Engineer: The target is Immunity protein 8 from Chryseobacterium: MKDCQFELYNLKTDHLNIIITFSIEDKIVIYGCEIGDVVRKITGNFDYEYYLTINRLNLIQLKLMKGLKSFEELKEFFIKNFSGENCIEEVKKFCFQNFIRYEFSVWR

The starting nanobody is: EVQLLESGGGEVQPGGSLRLSCAASGFELSLFNSSWYRQAPGKQREWVSVIKIDDTIEYAESVKGRFTISRDNAKNTLYLQMSSLRAEDTAVYYCTSSLVGALGSLSGGAYWGQGTLVTVKP

Predicted complex (target, then binder):
Amino acid sequence: MKDCQFELYNLKTDHLNIIITFSIEDKIVIYGCEIGDVVRKITGNFDYEYYLTINRLNLIQLKLMKGLKSFEELKEFFIKNFSGENCIEEVKKFCFQNFIRYEFSVWR
Amino acid sequence: EVQLLESGGGEVQPGGSLRLSCAASGFELSLFNSSWYRQAPGKQREWVSVIKIDDTIEYAESVKGRFTISRDNAKNTLYLQMSSLRAEDTAVYYCTSSLVGALGSLSGGAYWGQGTLVTVKP
């Protein structure tokens, strides 16, 4: 059964809303969406959407290095280690420190 | 343009109290996570307290029950009420403001003040 997305961070305020989720298939895709007046002041646009992708080969490497044998173990590893307001930077740091490549792209 | 200016530091006896202020200009404090840090002579800078954009408040264990962080949005000012002061609280205190999520990377990190010295006399 294919699960949808799992939450890493959710912030709701009058001036800034953030949702960051990830999905697992043969790769990891982290999706983030940040919306509000604060985003407009910094970026010039009311929204900021992005993807961080760990491709199939790098995901296999990660699973072997961390001894993650199942979908549930991989899901719980990401939730335990990367939930919170700084999750994107923490994932980037983790990948850099462990020689795991990722792609980061901004939609627009 | 963007500025954080701390004030209220000074000398105090053990057990005494001080109220630190941090006036912000060029941006609205309520749209950021705002924190106090301190640095004692010869030591690394350490986190003291935060009031977050969602109004969540947290304290370092060493100051819980003695320090109170607050924010006055009308004055655009962050406060730290310090009580039951001890010699180990002697430090330069800094206020800081930062964004969460990926926006923090885009904005170049946190804004920092110049600091205000608190000395607790032995």
């Amino acid at each position: 059964m294919k699960d949808c997305q799992f939450e890493l961070y959710n912030l709701k305020t009058d001036h800034l809303n953030i949702i960051i989720t990830f999905s697992i298939e043969d790769k990891i895709v982290i999706y983030g969406c940040e919306i509000g007046d604060v985003v407009r002041k910094i970026t010039g646009n009311f929204d900021y959407e992005y993807y961080l992708t760990i491709n199939r080969l790098n995901l296999i490497q990660l699973k072997l290095m961390k001894g993650l044998k199942s979908f549930e173990e991989l899901k719980e590893f990401f939730i335990k280690n990367f939930s919170g307001e700084n999750c994107i930077e923490e994932v980037k740091k983790f990948c850099f420190q462990n020689f795991i490549r990722y792609e980061f792209s901004v939609w627009r | 343009e963007v500025q954080l200016l701390e004030s209220g530091g000074g000398e105090v006896q053990p057990g005494g109290s001080l109220r630190l202020s941090c006036a912000a200009s060029g941006f609205e404090l309520s749209l950021f996570n705002s924190s106090w840090y301190r640095q004692a002579p010869g030591k690394q800078r350490e986190w003291v307290s935060v009031i977050k954009i969602d109004d969540t408040i947290e304290y370092a264990e060493s100051v819980k029950g003695r320090f109170t962080i607050s924010r006055d949005n009308a004055k655009n000012t962050l406060y730290l009420q310090m009580s039951s002061l001890r010699a180990e609280d002697t430090a330069v205190y800094y206020c800081t403001s930062s964004l969460v999520g990926a926006l923090g990377s885009l904005s170049g990190g946190a804004y920092w003040g110049q600091g205000t010295l608190v000395t607790v006399k032995p």

Analyst: All structures and effects here are computed, and none is measured by experiment.

Engineer: Numbering each chain sequentially, what does S107→G do in the binder's CDR3?

Analyst: The serine only grazes target I42. The substitution is computed to be neutral, so the starting design remains the current lead. Glycine makes no lasting contact, and the serine side chain probably contributes little.

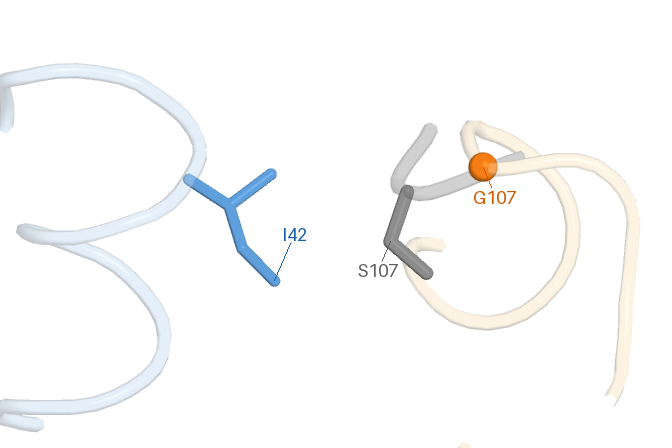
S107→G is shown beside target I42, with the old side chain in gray, the new one in orange and target residues in blue. Only one of the repeated predictions is pictured each time, with dashes for its possible hydrogen bonds; the discussion ignores those that don't recur across predictions.

Engineer: What about V100→Y, in the same loop?

Analyst: V100 rests against target E85. This design underperforms in silico, and valine stays. The tyrosine variant cannot be placed reliably on the target, so it is only an inference that the ring is too bulky.

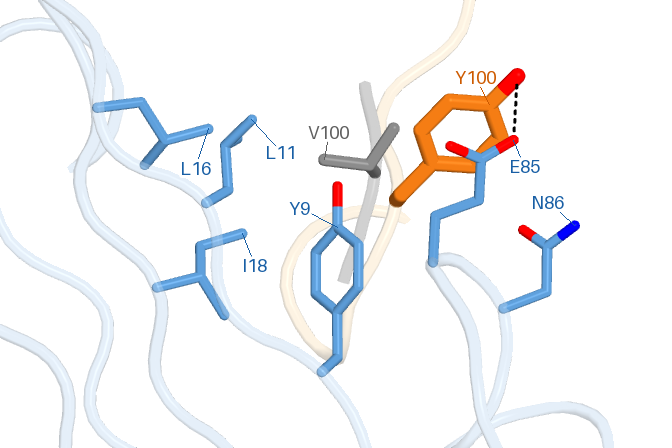
V100→Y is shown with target Y9, L11, L16, I18, E85 and N86.

Engineer: How does L106→F fare?

Analyst: This CDR3 leucine lies against Y48, on a target strand. The computed result is about the same, and the substitution is not kept. Phenylalanine touches target I42 instead, while binder L103 loses contact with target E34. Exchanging one hydrophobic contact for another may roughly balance out.

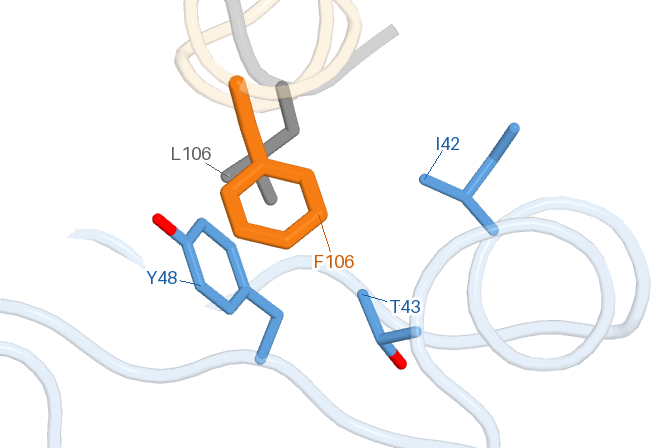
L106→F is shown with target I42, T43 and Y48.

Engineer: And A102→G?

Analyst: A102, in CDR3, hydrogen-bonds through its backbone to target E34 and leans on target Y50. The substitution is computed to be favorable, and this design becomes the current lead. Glycine keeps the E34 bond and adds a backbone hydrogen bond to Y50. Binder S105 also gains a hydrogen bond to target K92, though binder L103 loses its E34 contact. Removing the methyl group probably lets the backbone settle closer to these polar groups.

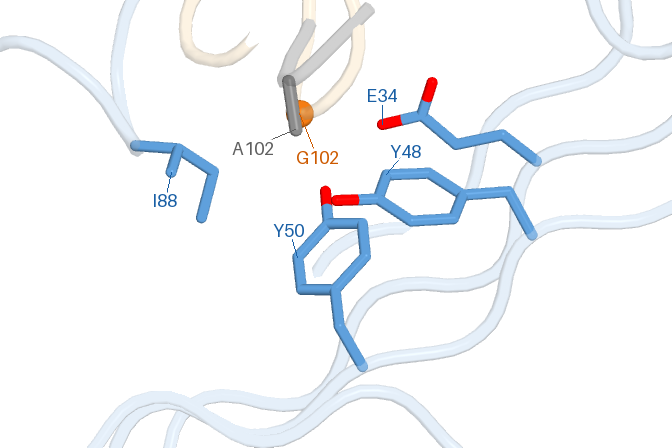
A102→G is shown with target E34, Y48, Y50 and I88.

Engineer: With G102 in place, what happens with S105→G?

Analyst: This CDR3 serine sits on a target helix, touching I88 and E89 and hydrogen-bonding to E89 and K92. The design performs on a par with the current lead in silico, so serine stays. Glycine bonds to E89 through its backbone, and binder K52 gains packing against target E85. These contacts may make up for the missing hydroxyl.

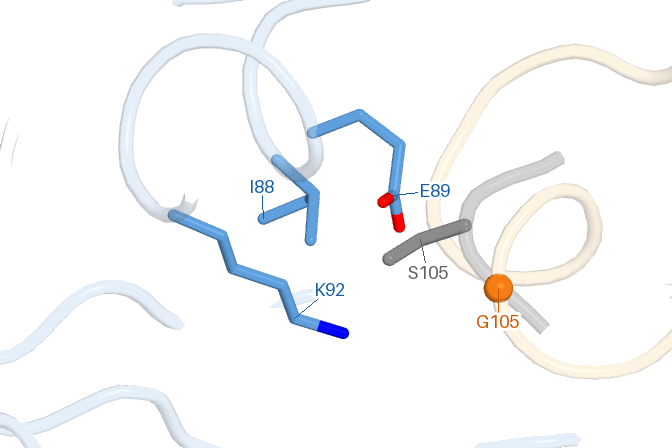
S105→G is shown with target I88, E89 and K92.

Engineer: What does V100→W do?

Analyst: It replaces the valine that contacts target E85. The substitution is computed to be strongly unfavorable and is dropped. No dependable binding geometry emerges, but together with tyrosine, the result suggests that this spot has little room for a large aromatic side chain.

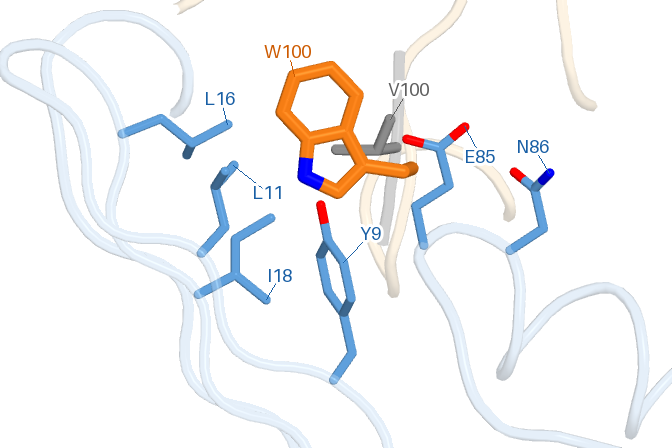
V100→W is shown with target Y9, L11, L16, I18, E85 and N86.

Engineer: Over in CDR1, how about N33→G?

Analyst: N33 hydrogen-bonds to target E85. The design underperforms the current lead in silico, so asparagine is retained. Its arrangement on the target is uncertain. Glycine has no amide side chain to offer E85, which is a plausible cause, although a looser CDR1 could also matter.

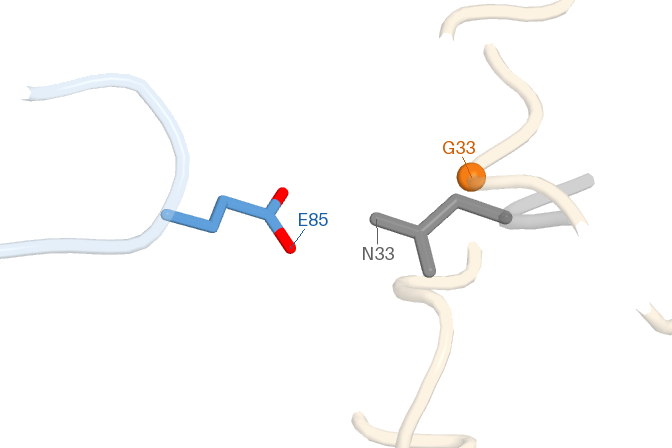
N33→G is shown with target E85.

Engineer: And L29→F, also in CDR1?

Analyst: L29 has no persistent contact with the target. The computed outcome is essentially unchanged, and leucine stays. Phenylalanine does not engage the target either, which fits a position outside the interface.

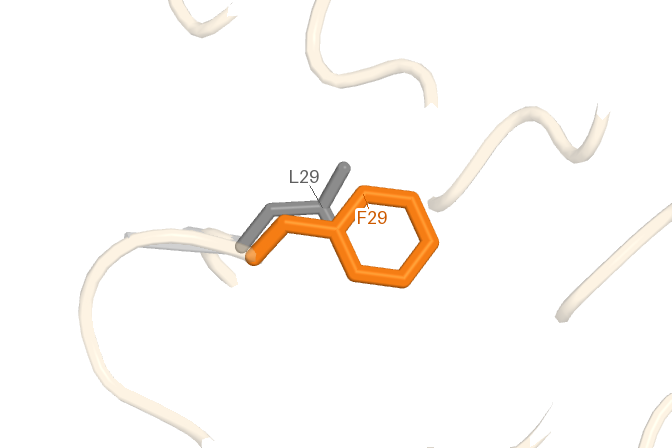
L29→F is shown, with no target residue near enough to draw.

Engineer: What comes of S105→R?

Analyst: The serine lies against target I88 and E89, with hydrogen bonds to E89 and K92. Arginine underperforms by a wide margin in silico and is not carried forward. The modelled complex is too uncertain to supply contacts. Since glycine is tolerated, losing the hydroxyl is an unlikely explanation. More likely the long side chain crowds the helix, and its charge may be repelled by K92.

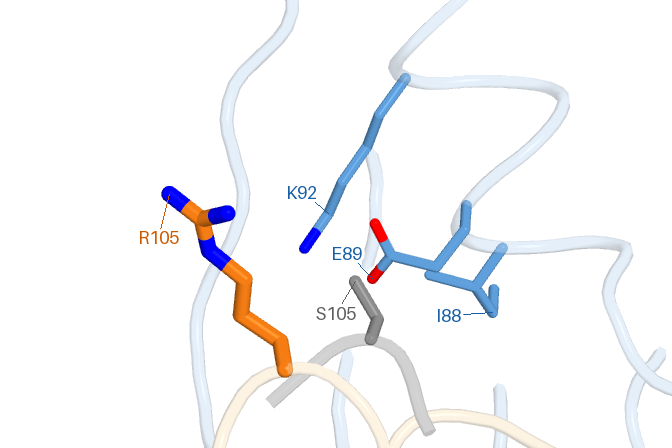
S105→R is shown with target I88, E89 and K92.

Engineer: Next door, what about G104→Q?

Analyst: This CDR3 glycine makes no consistent contact with the target. The design outperforms in silico and becomes the current lead, carrying A102→G/G104→Q. Glutamine hydrogen-bonds to N86 in a target loop and lies against both N86 and E89. Binder L31 loses contact with target H15, and binder L103 with target V39. An amide reaching this polar patch apparently outweighs those losses.

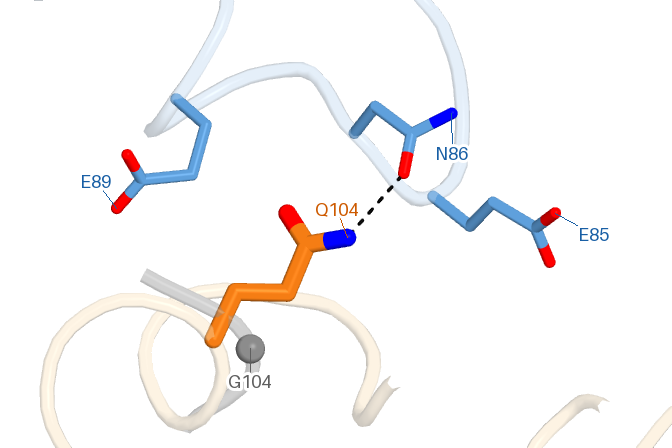
G104→Q is shown with target E85, N86 and E89.

Engineer: How does L31→Y compare with that?

Analyst: In the current lead, this CDR1 leucine touches V38 on a target helix. Tyrosine is computed to be favorable and joins the current lead. It keeps V38 and also reaches target H15, probably because its ring spans the gap between helix and loop. Binder V100 gains contact with target Y9 and binder L103 regains target V39, while the salt bridge from binder E28 to target K41 disappears. Some of the benefit may therefore come from better seating of CDR3.

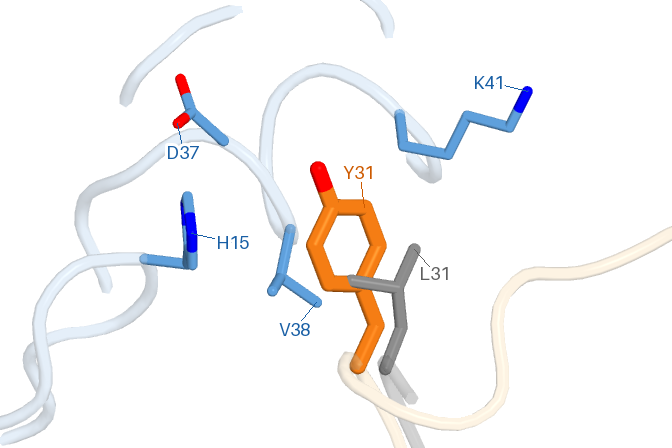
L31→Y is shown with target H15, D37, V38 and K41.

Engineer: What does G102→A do in this background?

Analyst: The glycine backbone hydrogen-bonds to target E34 and Y50. Restoring alanine is computed to be unfavorable, so glycine stays. Alanine keeps the E34 bond and touches target Y48, Y50 and I88, but gives up the Y50 bond. Binder Q104 gains a hydrogen bond to the backbone of target E85 and loses its packing against N86. Binder V100 also loses target Y9, and binder S105 loses its backbone bond to target E89. The methyl seems to shift the loop at a cost its added packing does not repay.

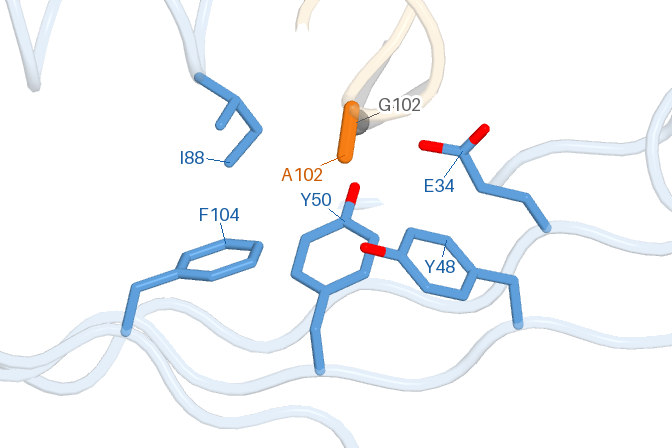
G102→A is shown with target E34, Y48, Y50, I88 and F104.

Engineer: And L106→F on the current lead?

Analyst: Here the leucine contacts both target I42 and Y48. The substitution is again computed to be neutral and is left out. Phenylalanine keeps those contacts and adds target T43, but binder S105 loses its backbone bond to target E89. Either hydrophobic side chain appears to cover this patch adequately.

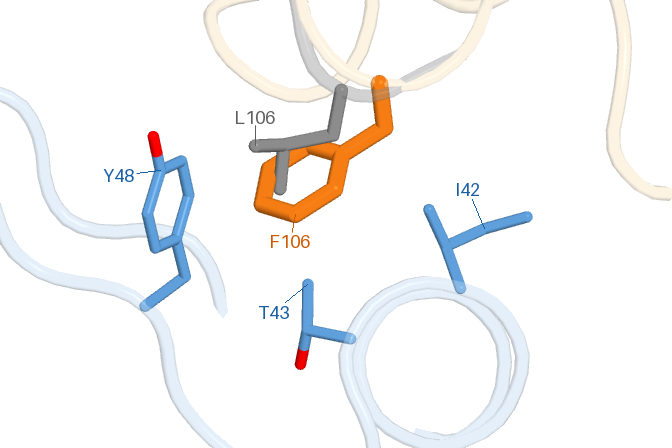
L106→F is shown with target I42, T43 and Y48.

Engineer: What about G101→R?

Analyst: G101, in CDR3, forms a backbone-to-backbone hydrogen bond with target E85. The design underperforms severely in silico, and glycine is retained. There is no trustworthy placement to inspect. The close backbone approach probably leaves no space for arginine, and the nearby target L16, I18 and I20 would be poor company for a charge.

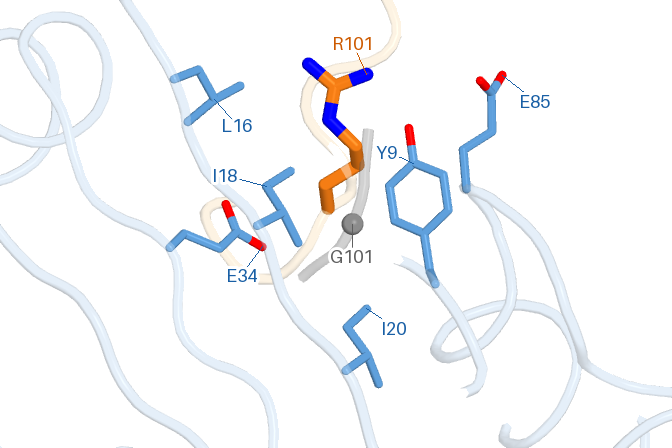
G101→R is shown with target Y9, L16, I18, I20, E34 and E85.

Engineer: How does Q104→P turn out?

Analyst: The glutamine hydrogen-bonds to target N86 and rests on N86 and E89. Proline is computed to be highly unfavorable, so the current lead stands. The new contacts cannot be assigned with confidence. Proline removes the side-chain amide and restricts the backbone, so it may both forfeit the N86 bond and distort the loop.

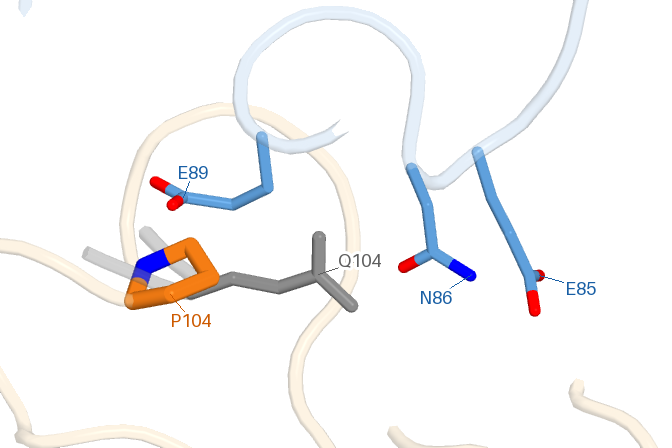
Q104→P is shown with target E85, N86 and E89.

Engineer: And S105→W?

Analyst: The serine now hydrogen-bonds to target E89 and K92, and its backbone also bonds to E89. In silico, this design falls far below the current lead and is set aside. Tryptophan contacts target Y48, Y50, I88, E89 and F104 and still hydrogen-bonds to E89, but the K92 bond and the backbone bond are gone. Binder V100 loses target Y9, and binder Q104 loses its packing against target N86. As with arginine, bulk probably displaces the loop, despite the broad contact the ring makes.

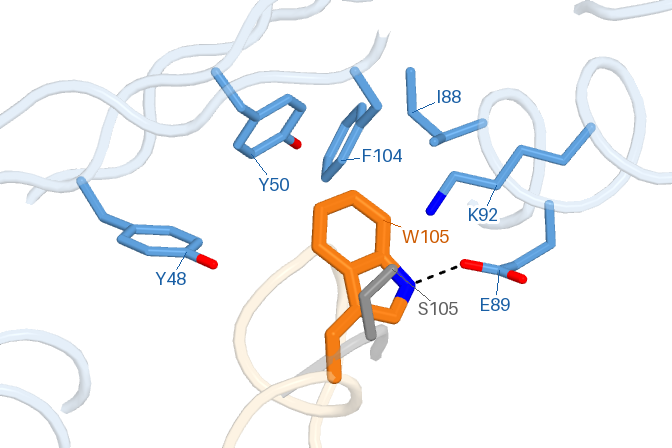
S105→W is shown with target Y48, Y50, I88, E89, K92 and F104.

Engineer: Which design is best overall?

Analyst: The one carrying L31→Y/A102→G/G104→Q. It far outperforms the starting design in silico, and its interface is predicted with moderate confidence.

Its sequence is: EVQLLESGGGEVQPGGSLRLSCAASGFELSYFNSSWYRQAPGKQREWVSVIKIDDTIEYAESVKGRFTISRDNAKNTLYLQMSSLRAEDTAVYYCTSSLVGGLQSLSGGAYWGQGTLVTVKP

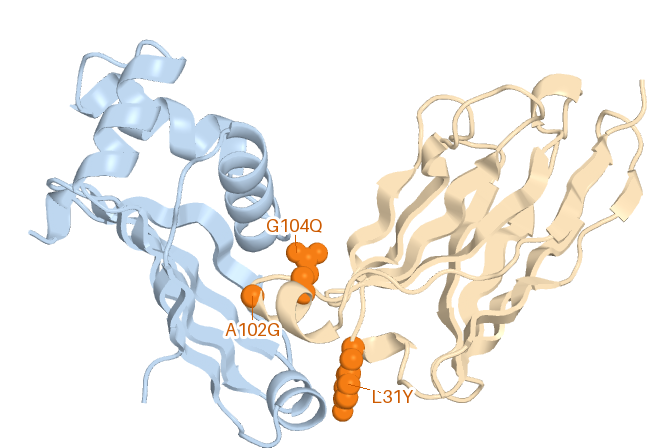
The whole final complex is shown with the target in pale blue, the binder in pale orange and the side chains that differ from the start as orange spheres.

Engineer: What does this target want from a binder?

Analyst: The predictions favor a closely fitted CDR3. That means a compact valine at binder position 100 and glycines at 101 and 102, whose backbones hydrogen-bond to target E85, E34 and Y50. They favor glutamine at 104 to reach target N86, and a small residue at 105, serine or glycine, beside target E89. Binder L99, L103 and L106 cover the hydrophobic patch formed by target V39, I42 and Y48, with phenylalanine serving about equally at 106.

In CDR1, they favor tyrosine at 31 against target H15 and V38, and asparagine at 33 bonded to target E85. In CDR2, K52 forms a modelled salt bridge with E85, while I53 and D54 contact target L11. Those CDR2 residues, like L99 and L103, are never varied, so their importance is inferred from contacts alone.

The predictions disfavor large aromatics at binder position 100, arginine at 101, even a methyl at 102, proline at 104, bulky residues at 105 and glycine at 33. Extra packing appears worthwhile only where it preserves the close fit and hydrogen bonds of CDR3.